Designing a minibinder against a muconolactone delta-isomerase

A phenylalanine lay among the helices of this target site, with a leucine next door and methionines, prolines and charged residues around it. The target was muconolactone delta-isomerase from Nitrososphaera, possibly just one domain of it, and the binder was a helical miniprotein of 67 residues. Structures and binding outcomes alike came from computation, with nothing measured at the bench.

Target sequence: MLFLVIDTVKLEFVGPEVAVAQMKMLQQTFATYQELKEQGKIKFAYAFADSPGGIIVLDVASNDELQQVLFLLPSMPLVQRTVRPLTEIKSVEGIVSELQTIVSSMPNPEKKG

Starting binder: SKAEEVLDELFSLRKEALKADEDTYNEIVDELEELKDKQSEELKEVLSEQLNNLRMAFAVVKEERSQ

Backbone model:
């Protein structure tokens, strides 16, 4: 099962002690990404070039495994996170073809009005 | 720094806890709570969030073991 995880770092004013802890949490998160990649559970991992944050694509066996992985990423409280399930584009080709048929059959109220 | 050493210990003990039986897990969580209670109020908040995440992760592990 494939999941896109999009993380953006929350803008926060913090003192030096918390800043060191957050740095260590990010370092441990990157170490965990490497472990997950070696296990075949991360397909892709990229940082944003222009802002703090990035994406990973997870390949996990279940929703339970997804939750376990996400809870164990120390960065979880540091980021705004969006998780999107992914499917093959081929799986949606029939839906797109059906939508094109529906749109082509719709009355055009501007031409009729 | 002291904060760096605390987080290193937390991540080391977390790795052990996830491989452990529930009794050993509970002992490790008690140890982590004691470590947290020694810290500044600001660092306690960071550690509390990490501990809550550990508890949620272990709940999944425990459920899988019972199946």
């Amino acid at each position: 099962m494939l999941f896109l995880v999009i993380d953006t770092v929350k803008l926060e004013f913090v003192g030096p002690e918390v800043a060191v802890a957050q740095m260590k949490m990010l370092q441990q998160t990157f170490a965990t990404y490497q472990e997950l990649k070696e296990q075949g559970k991360i397909k892709f991992a990229y940082a944003f070039a222009d802002s703090p944050g990035g994406i990973i694509v997870l390949d996990v066996a279940s929703n339970d495994e997804l939750q376990q992985v996400l809870f164990l990423l120390p960065s979880m409280p540091l980021v705004q996170r969006t998780v999107r399930p992914l499917t093959e584009i081929k799986s949606v080709e029939g839906i797109v073809s059906e939508l094109q048929t529906i749109v082509s059959s719709m009355p055009n109220p501007e031409k009729k009005g | 720094s002291k904060a760096e050493e605390v987080l290193d210990e937390l991540f080391s003990l977390r790795k052990e806890a996830l491989k452990a039986d529930e009794d050993t897990y509970n002992e490790i969580v008690d140890e982590l709570e004691e470590l947290k209670d020694k810290q500044s109020e600001e660092l306690k908040e960071v550690l509390s969030e990490q501990l809550n995440n550990l508890r949620m992760a272990f709940a999944v592990v425990k459920e899988e073991r019972s199946q």

The binder met the target mainly through its first and third helices. Each mutant was compared with the parent sequence, meaning the best design up to that point.

The first mutant changed arginine 14 to isoleucine and methionine 56 to leucine. Arg14 had rested on the target's Leu72 and hydrogen-bonded to its backbone, while Met56 lay against the target's Phe71. Predicted binding was about the same, and the parent stayed. Leu56 still met Phe71, but Ile14 had no steady partner. A new salt bridge from the binder's Lys15 to the target's Glu35 may have offset the loss.

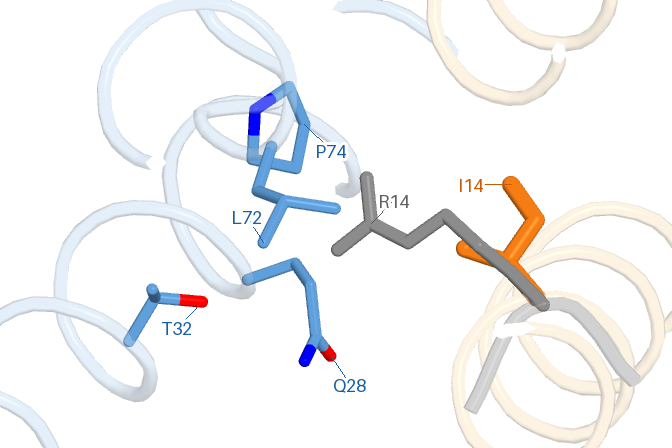
Arginine 14 to isoleucine by the target's Leu72 and Pro74, with the old side chain gray, the new one orange and target residues blue. The close-ups each come from a single predicted structure, whose polar contacts are dashed; some don't hold up in repeat predictions, and the text doesn't count them.

Asparagine 53 to valine altered another residue that leaned on the target's Phe71. This mutant was predicted to bind worse. Valine only grazed Phe71, and the binder's Leu18 and Ala57 came away from the target's Leu72. A branched, nonpolar side chain may have been a poor fit beside the target's backbone here.

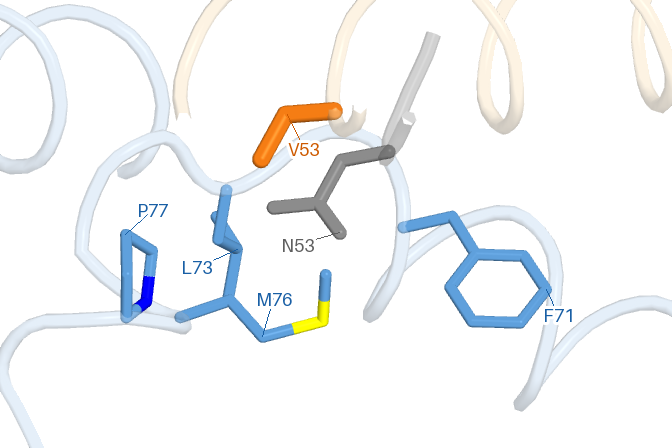
Asparagine 53 to valine, with the target's Phe71, Leu73, Met76 and Pro77.

Next came valine 46 to threonine, where the valine had touched the target's Met25. Predicted binding worsened. Threonine kept that contact, but the binder's packing on the target's Leu72 and Pro74 thinned. The two side chains are similar in shape, so the likely cost was a hydroxyl placed against a greasy methionine.

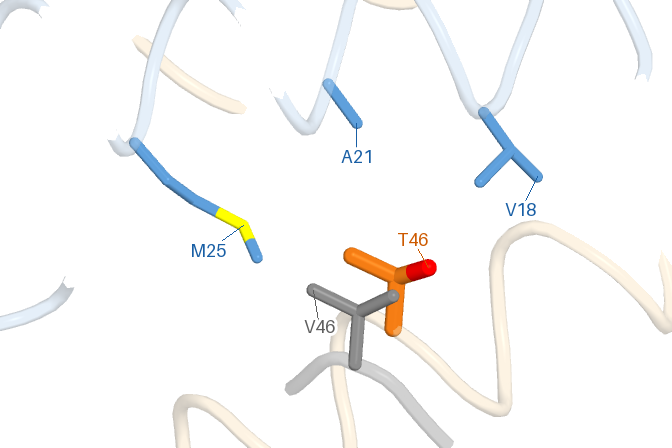
Valine 46 to threonine, with the target's Val18, Ala21 and Met25.

The binder's Val60 sat against the target's Asp64 and Gln68. With valine 60 to isoleucine, the design was predicted to bind better and became the parent sequence. Isoleucine kept both neighbors and also reached the target's Gln67 and Phe71, suggesting that its extra carbon filled a small gap.

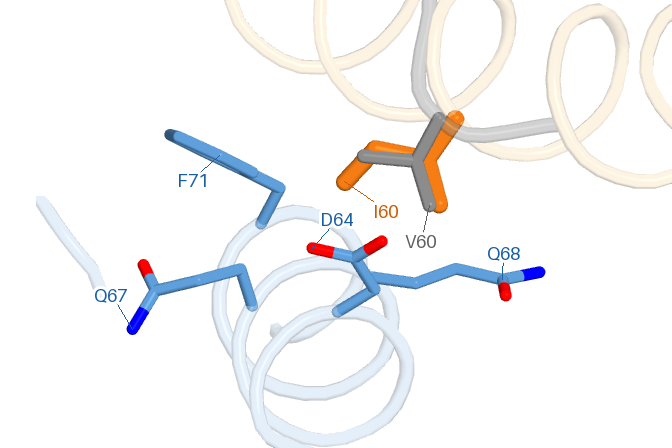
Valine 60 to isoleucine, with the target's Asp64, Gln67, Gln68 and Phe71.

Alanine 3 to threonine came paired with glutamate 63 to arginine. Ala3 had touched the target's Val20, and Glu63 had no lasting contact. The pair improved predicted binding, and both swaps were carried forward. Thr3 spread across the target's Glu17, Val20 and Ala21, while Arg63 formed a salt bridge with its Asp64. Either the wider packing or the matched charge could have been responsible.

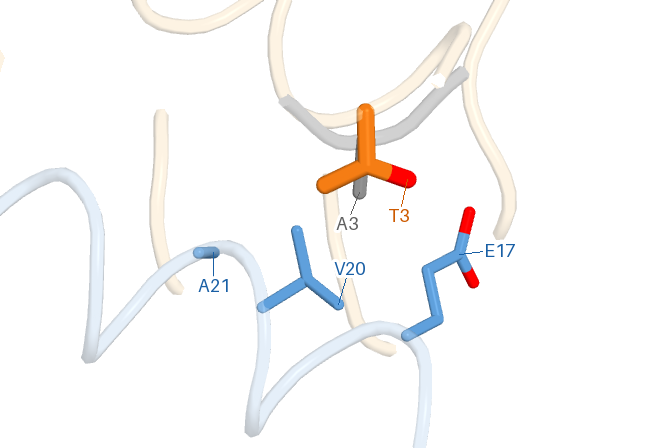
Alanine 3 to threonine, with the target's Glu17, Val20 and Ala21.

Phenylalanine 11 to isoleucine replaced a ring that lay on the target's Met25, Gln28 and Pro74. The mutant was predicted to bind far worse. The complex could not be placed with confidence, so there were no reliable new contacts to read. Isoleucine was probably unable to span those residues as the flat ring had.

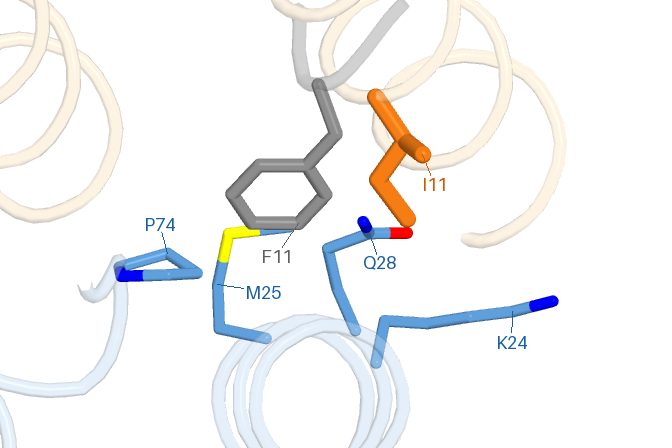
Phenylalanine 11 to isoleucine, with the target's Lys24, Met25, Gln28 and Pro74.

Another mutant combined leucine 7 to isoleucine with leucine 43 to lysine. Leu7 had nestled against the target's Ala21 and Lys24, and Leu43 against its Glu17. Predicted binding fell sharply. Ile7 added the target's Met25 to its contacts and Lys43 made a salt bridge with Glu17, but the binder's Ser40 lost its hydrogen bond to that glutamate. The leucines may have fitted better or steadied the binder's helices, though neither swap could be blamed alone.

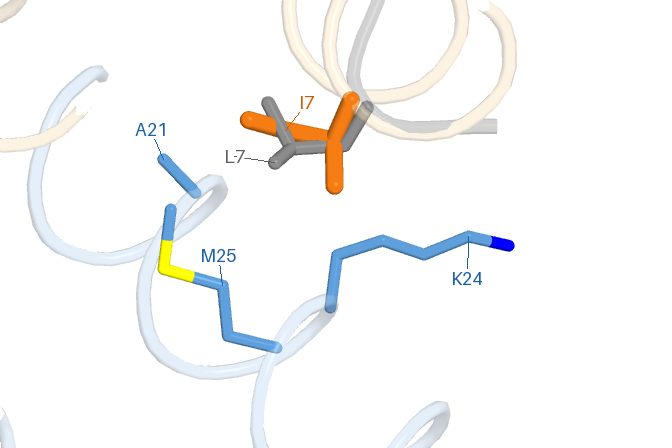
Leucine 7 to isoleucine, with the target's Ala21, Lys24 and Met25.

At the binder's tip, serine 1 to tryptophan enlarged a residue that just brushed the target's Val20. Binding was predicted to be much the same, so the swap was left behind. Tryptophan found no stable contact, presumably because the chain end held it too loosely or too far away.

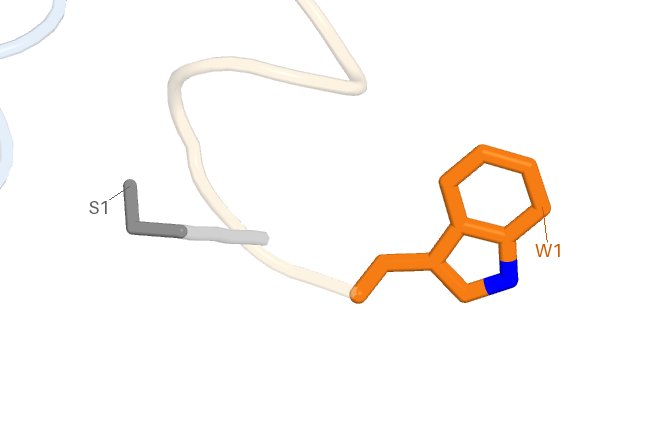
Serine 1 to tryptophan, with the old binder overlaid on the new pose and no target residue near enough to draw.

Isoleucine 60 to tryptophan returned to the position touching the target's Asp64, Gln67, Gln68 and Phe71. This one was predicted to bind worse. Tryptophan met the same residues, but the binder's Arg14 and Ala57 lost their packing on the target's Leu72. A space that suited isoleucine was probably too tight for the bulky double ring.

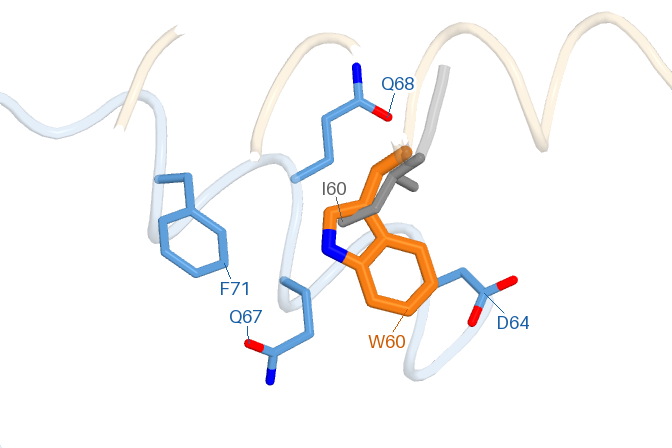
Isoleucine 60 to tryptophan, with the target's Asp64, Gln67, Gln68 and Phe71.

Phenylalanine 11 to methionine was then joined with lysine 15 to methionine. Phe11 had covered the target's Met25, Gln28 and Pro74, and Lys15 had paired with its Glu35. The result was far worse predicted binding. Met11 retained the ring's neighbors, while Met15 lost the salt bridge and scarcely reached Gln28. The missing ring, the missing charge or both could account for the drop.

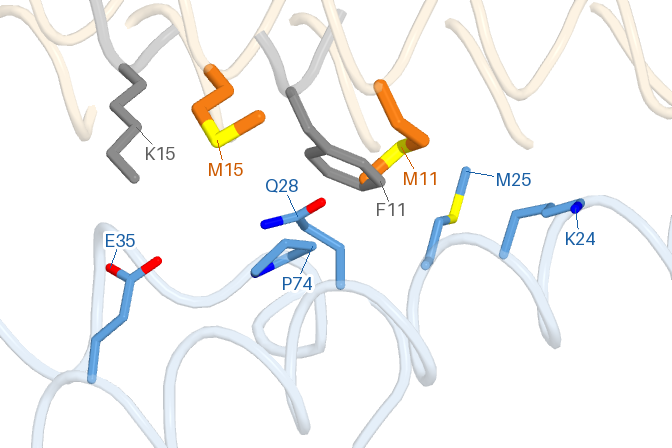
Phenylalanine 11 and lysine 15 to methionine, with the target's Met25, Gln28, Glu35 and Pro74.

Threonine 3 to glycine removed the side chain lying on the target's Glu17, Val20 and Ala21. The mutant was expected to bind much worse. Glycine only skimmed Glu17 and Ala21, and the binder's Glu4 slipped off the target's Val20 and Met23. Besides offering little to pack, glycine may have frayed the start of the helix.

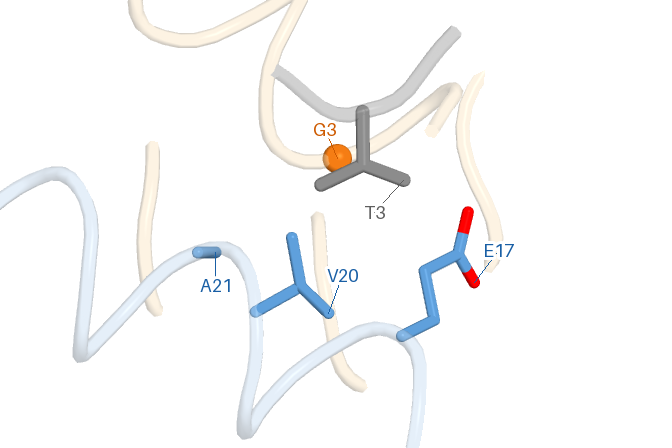
Threonine 3 to glycine, with the target's Glu17, Val20 and Ala21.

Glutamate 49 to lysine and asparagine 53 to glutamine were tried together. Glu49 had lightly touched the target's Pro77, and Asn53 had rested on its Phe71. Predicted binding hardly moved, and neither swap was kept. Lys49 stayed peripheral, while Gln53 hydrogen-bonded to the target's backbone at Phe71 and Leu73 and packed on Met76. Those gains may have been canceled as the binder's Arg14 and Ala57 stopped packing on the target's Leu72.

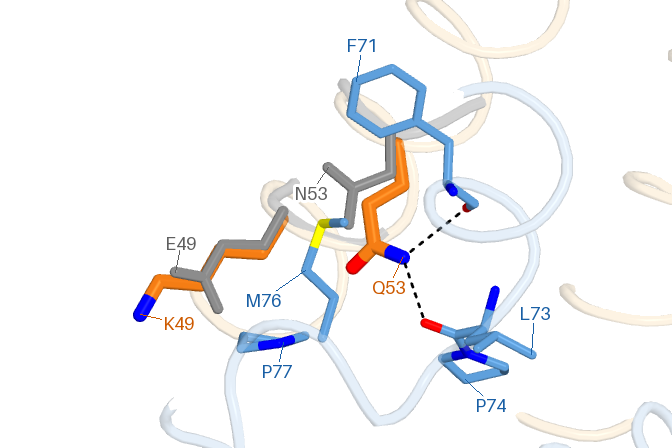
Asparagine 53 to glutamine and glutamate 49 to lysine, with the target's Phe71, Leu73, Met76 and Pro77.

The binder's Glu64 sat close to the target's Asp64, negative beside negative. Glutamate 64 to arginine left predicted binding about level, and the parent stood. Arginine lay against the target's Glu65 and hydrogen-bonded to its Gln68. At this edge of the site, water may have softened both the old repulsion and the new attraction.

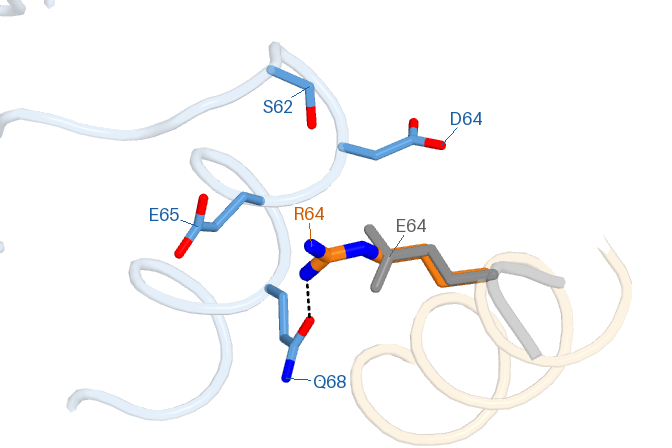
Glutamate 64 to arginine, with the target's Asp64, Glu65 and Gln68.

Glutamate 64 to tyrosine put an uncharged ring in place of that same acid near the target's Asp64. Here the prediction was for worse binding. Tyrosine made no steady contact, and the distant binder residue Glu4 lost the target's Met23. The contacts offered no clear explanation.

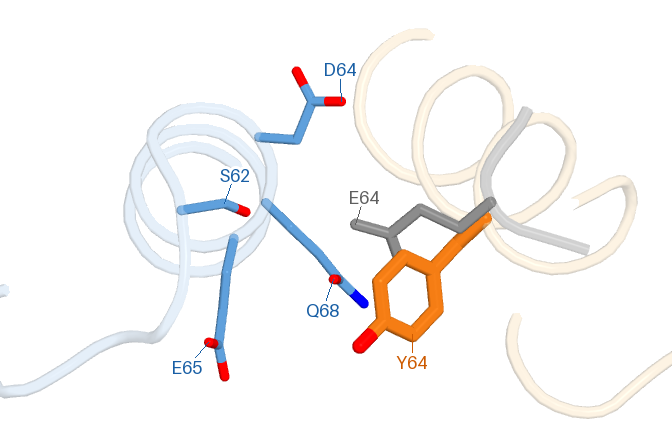
Glutamate 64 to tyrosine, with the target's Asp64, Glu65 and Gln68.

Threonine 3 to alanine was combined with glutamate 64 to arginine, changing the residue on the target's Glu17, Val20 and Ala21 and the one near its Asp64. The mutant was predicted to bind about as well as the parent, which was retained. Ala3 touched only Val20, and Arg64 again met the target's Glu65 and Gln68. Since that arginine had been neutral alone, alanine seemed adequate at position 3, hinting that Arg63 had supplied much of the earlier paired gain.

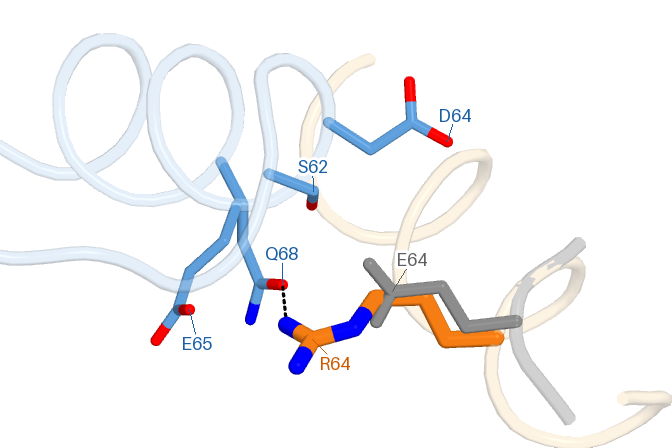
Glutamate 64 to arginine, with the target's Ser62, Asp64, Glu65 and Gln68.

Methionine 56 to lysine changed a side chain lying on the target's Phe71. It was predicted to bind better, and this mutant became the parent sequence. Lysine packed on the same ring with no new partners, so the contacts did not explain the gain. Its carbon chain may have preserved the packing while its positive tip suited the ring or the acidic surface nearby.

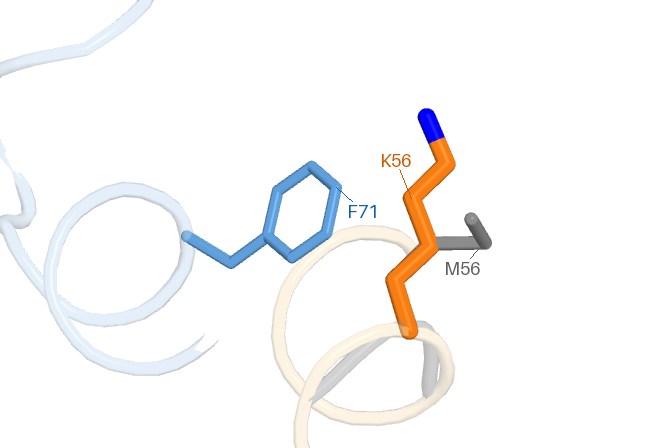
Methionine 56 to lysine, with the target's Phe71.

The binder's Gln50 packed on the target's Pro74 and hydrogen-bonded to its backbone. After glutamine 50 to lysine, predicted binding was far worse. Lysine lost both interactions and lay on the target's Met25, which the binder's Phe11 no longer touched. A charge probably sat badly in this greasy patch, where the neutral amide had found a partner.

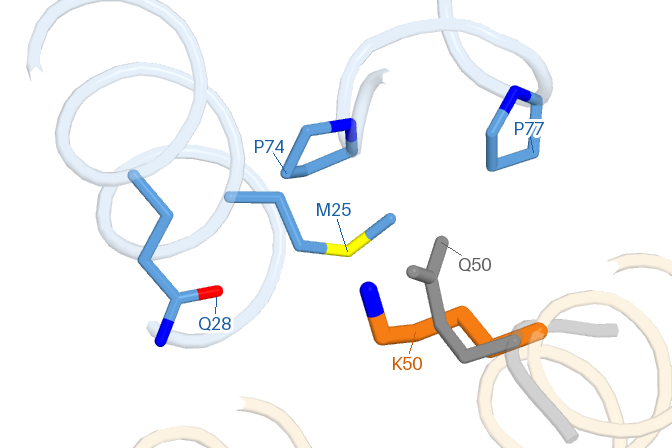
Glutamine 50 to lysine, with the target's Met25, Gln28, Pro74 and Pro77.

Phenylalanine 11 to leucine again replaced the ring on the target's Met25, Gln28 and Pro74. The mutant was predicted to bind worse. Leucine held Gln28 and Pro74 but gave up Met25, which the binder's Leu7 picked up. Every replacement tried here lacked the broad aromatic face, which probably mattered more than greasiness alone.

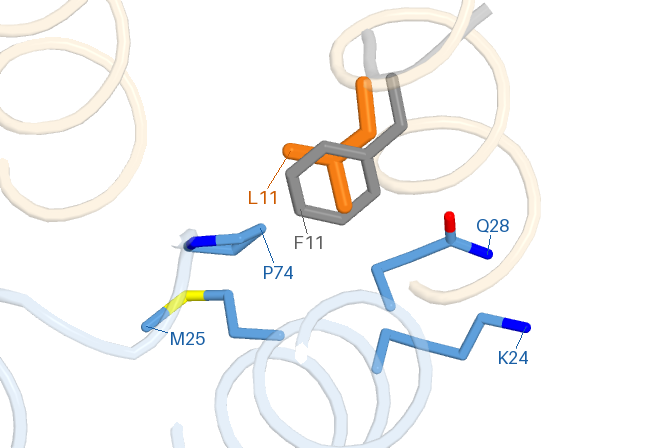
Phenylalanine 11 to leucine, with the target's Lys24, Met25, Gln28 and Pro74.

The best design overall carried alanine 3 to threonine, methionine 56 to lysine, valine 60 to isoleucine and glutamate 63 to arginine. It was predicted to bind far better than the starting binder, with a confidently modeled interface.

Final binder: SKTEEVLDELFSLRKEALKADEDTYNEIVDELEELKDKQSEELKEVLSEQLNNLRKAFAIVKRERSQ

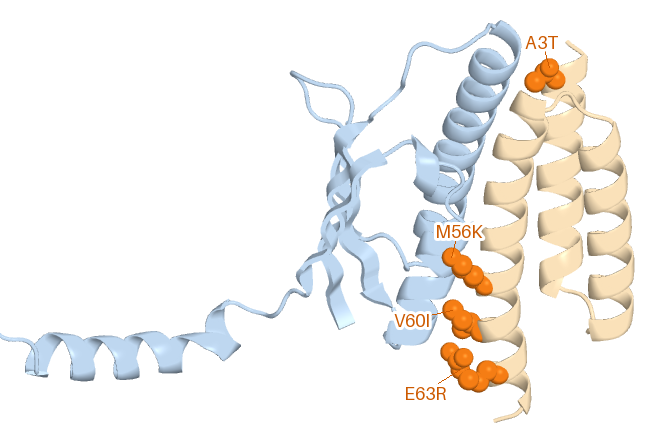
The final complex, with the target pale blue, the binder pale orange and side chains that differ from the start as orange spheres.

For this target, the predictions favored a binder core with phenylalanine at 11 spanning the target's Met25, Gln28 and Pro74, glutamine at 50 bonding to Pro74's backbone, and nonpolar valine at 46 on Met25. Around the target's Phe71, they favored isoleucine at 60, lysine at 56 and an amide at 53. Position 3 suited a small side chain, threonine or alanine. Arginine at 63 facing the target's Asp64, lysine at 15 facing its Glu35, and leucines at 7 and 43 also looked worth keeping, though the evidence came only from paired swaps.

The predictions disfavored removing the ring at binder position 11, along with glycine at 3, threonine at 46, lysine at 50, valine at 53, tryptophan at 60 and tyrosine at 64. They gave no reward for tryptophan at 1 or arginine at 64, both at the margins of the interface.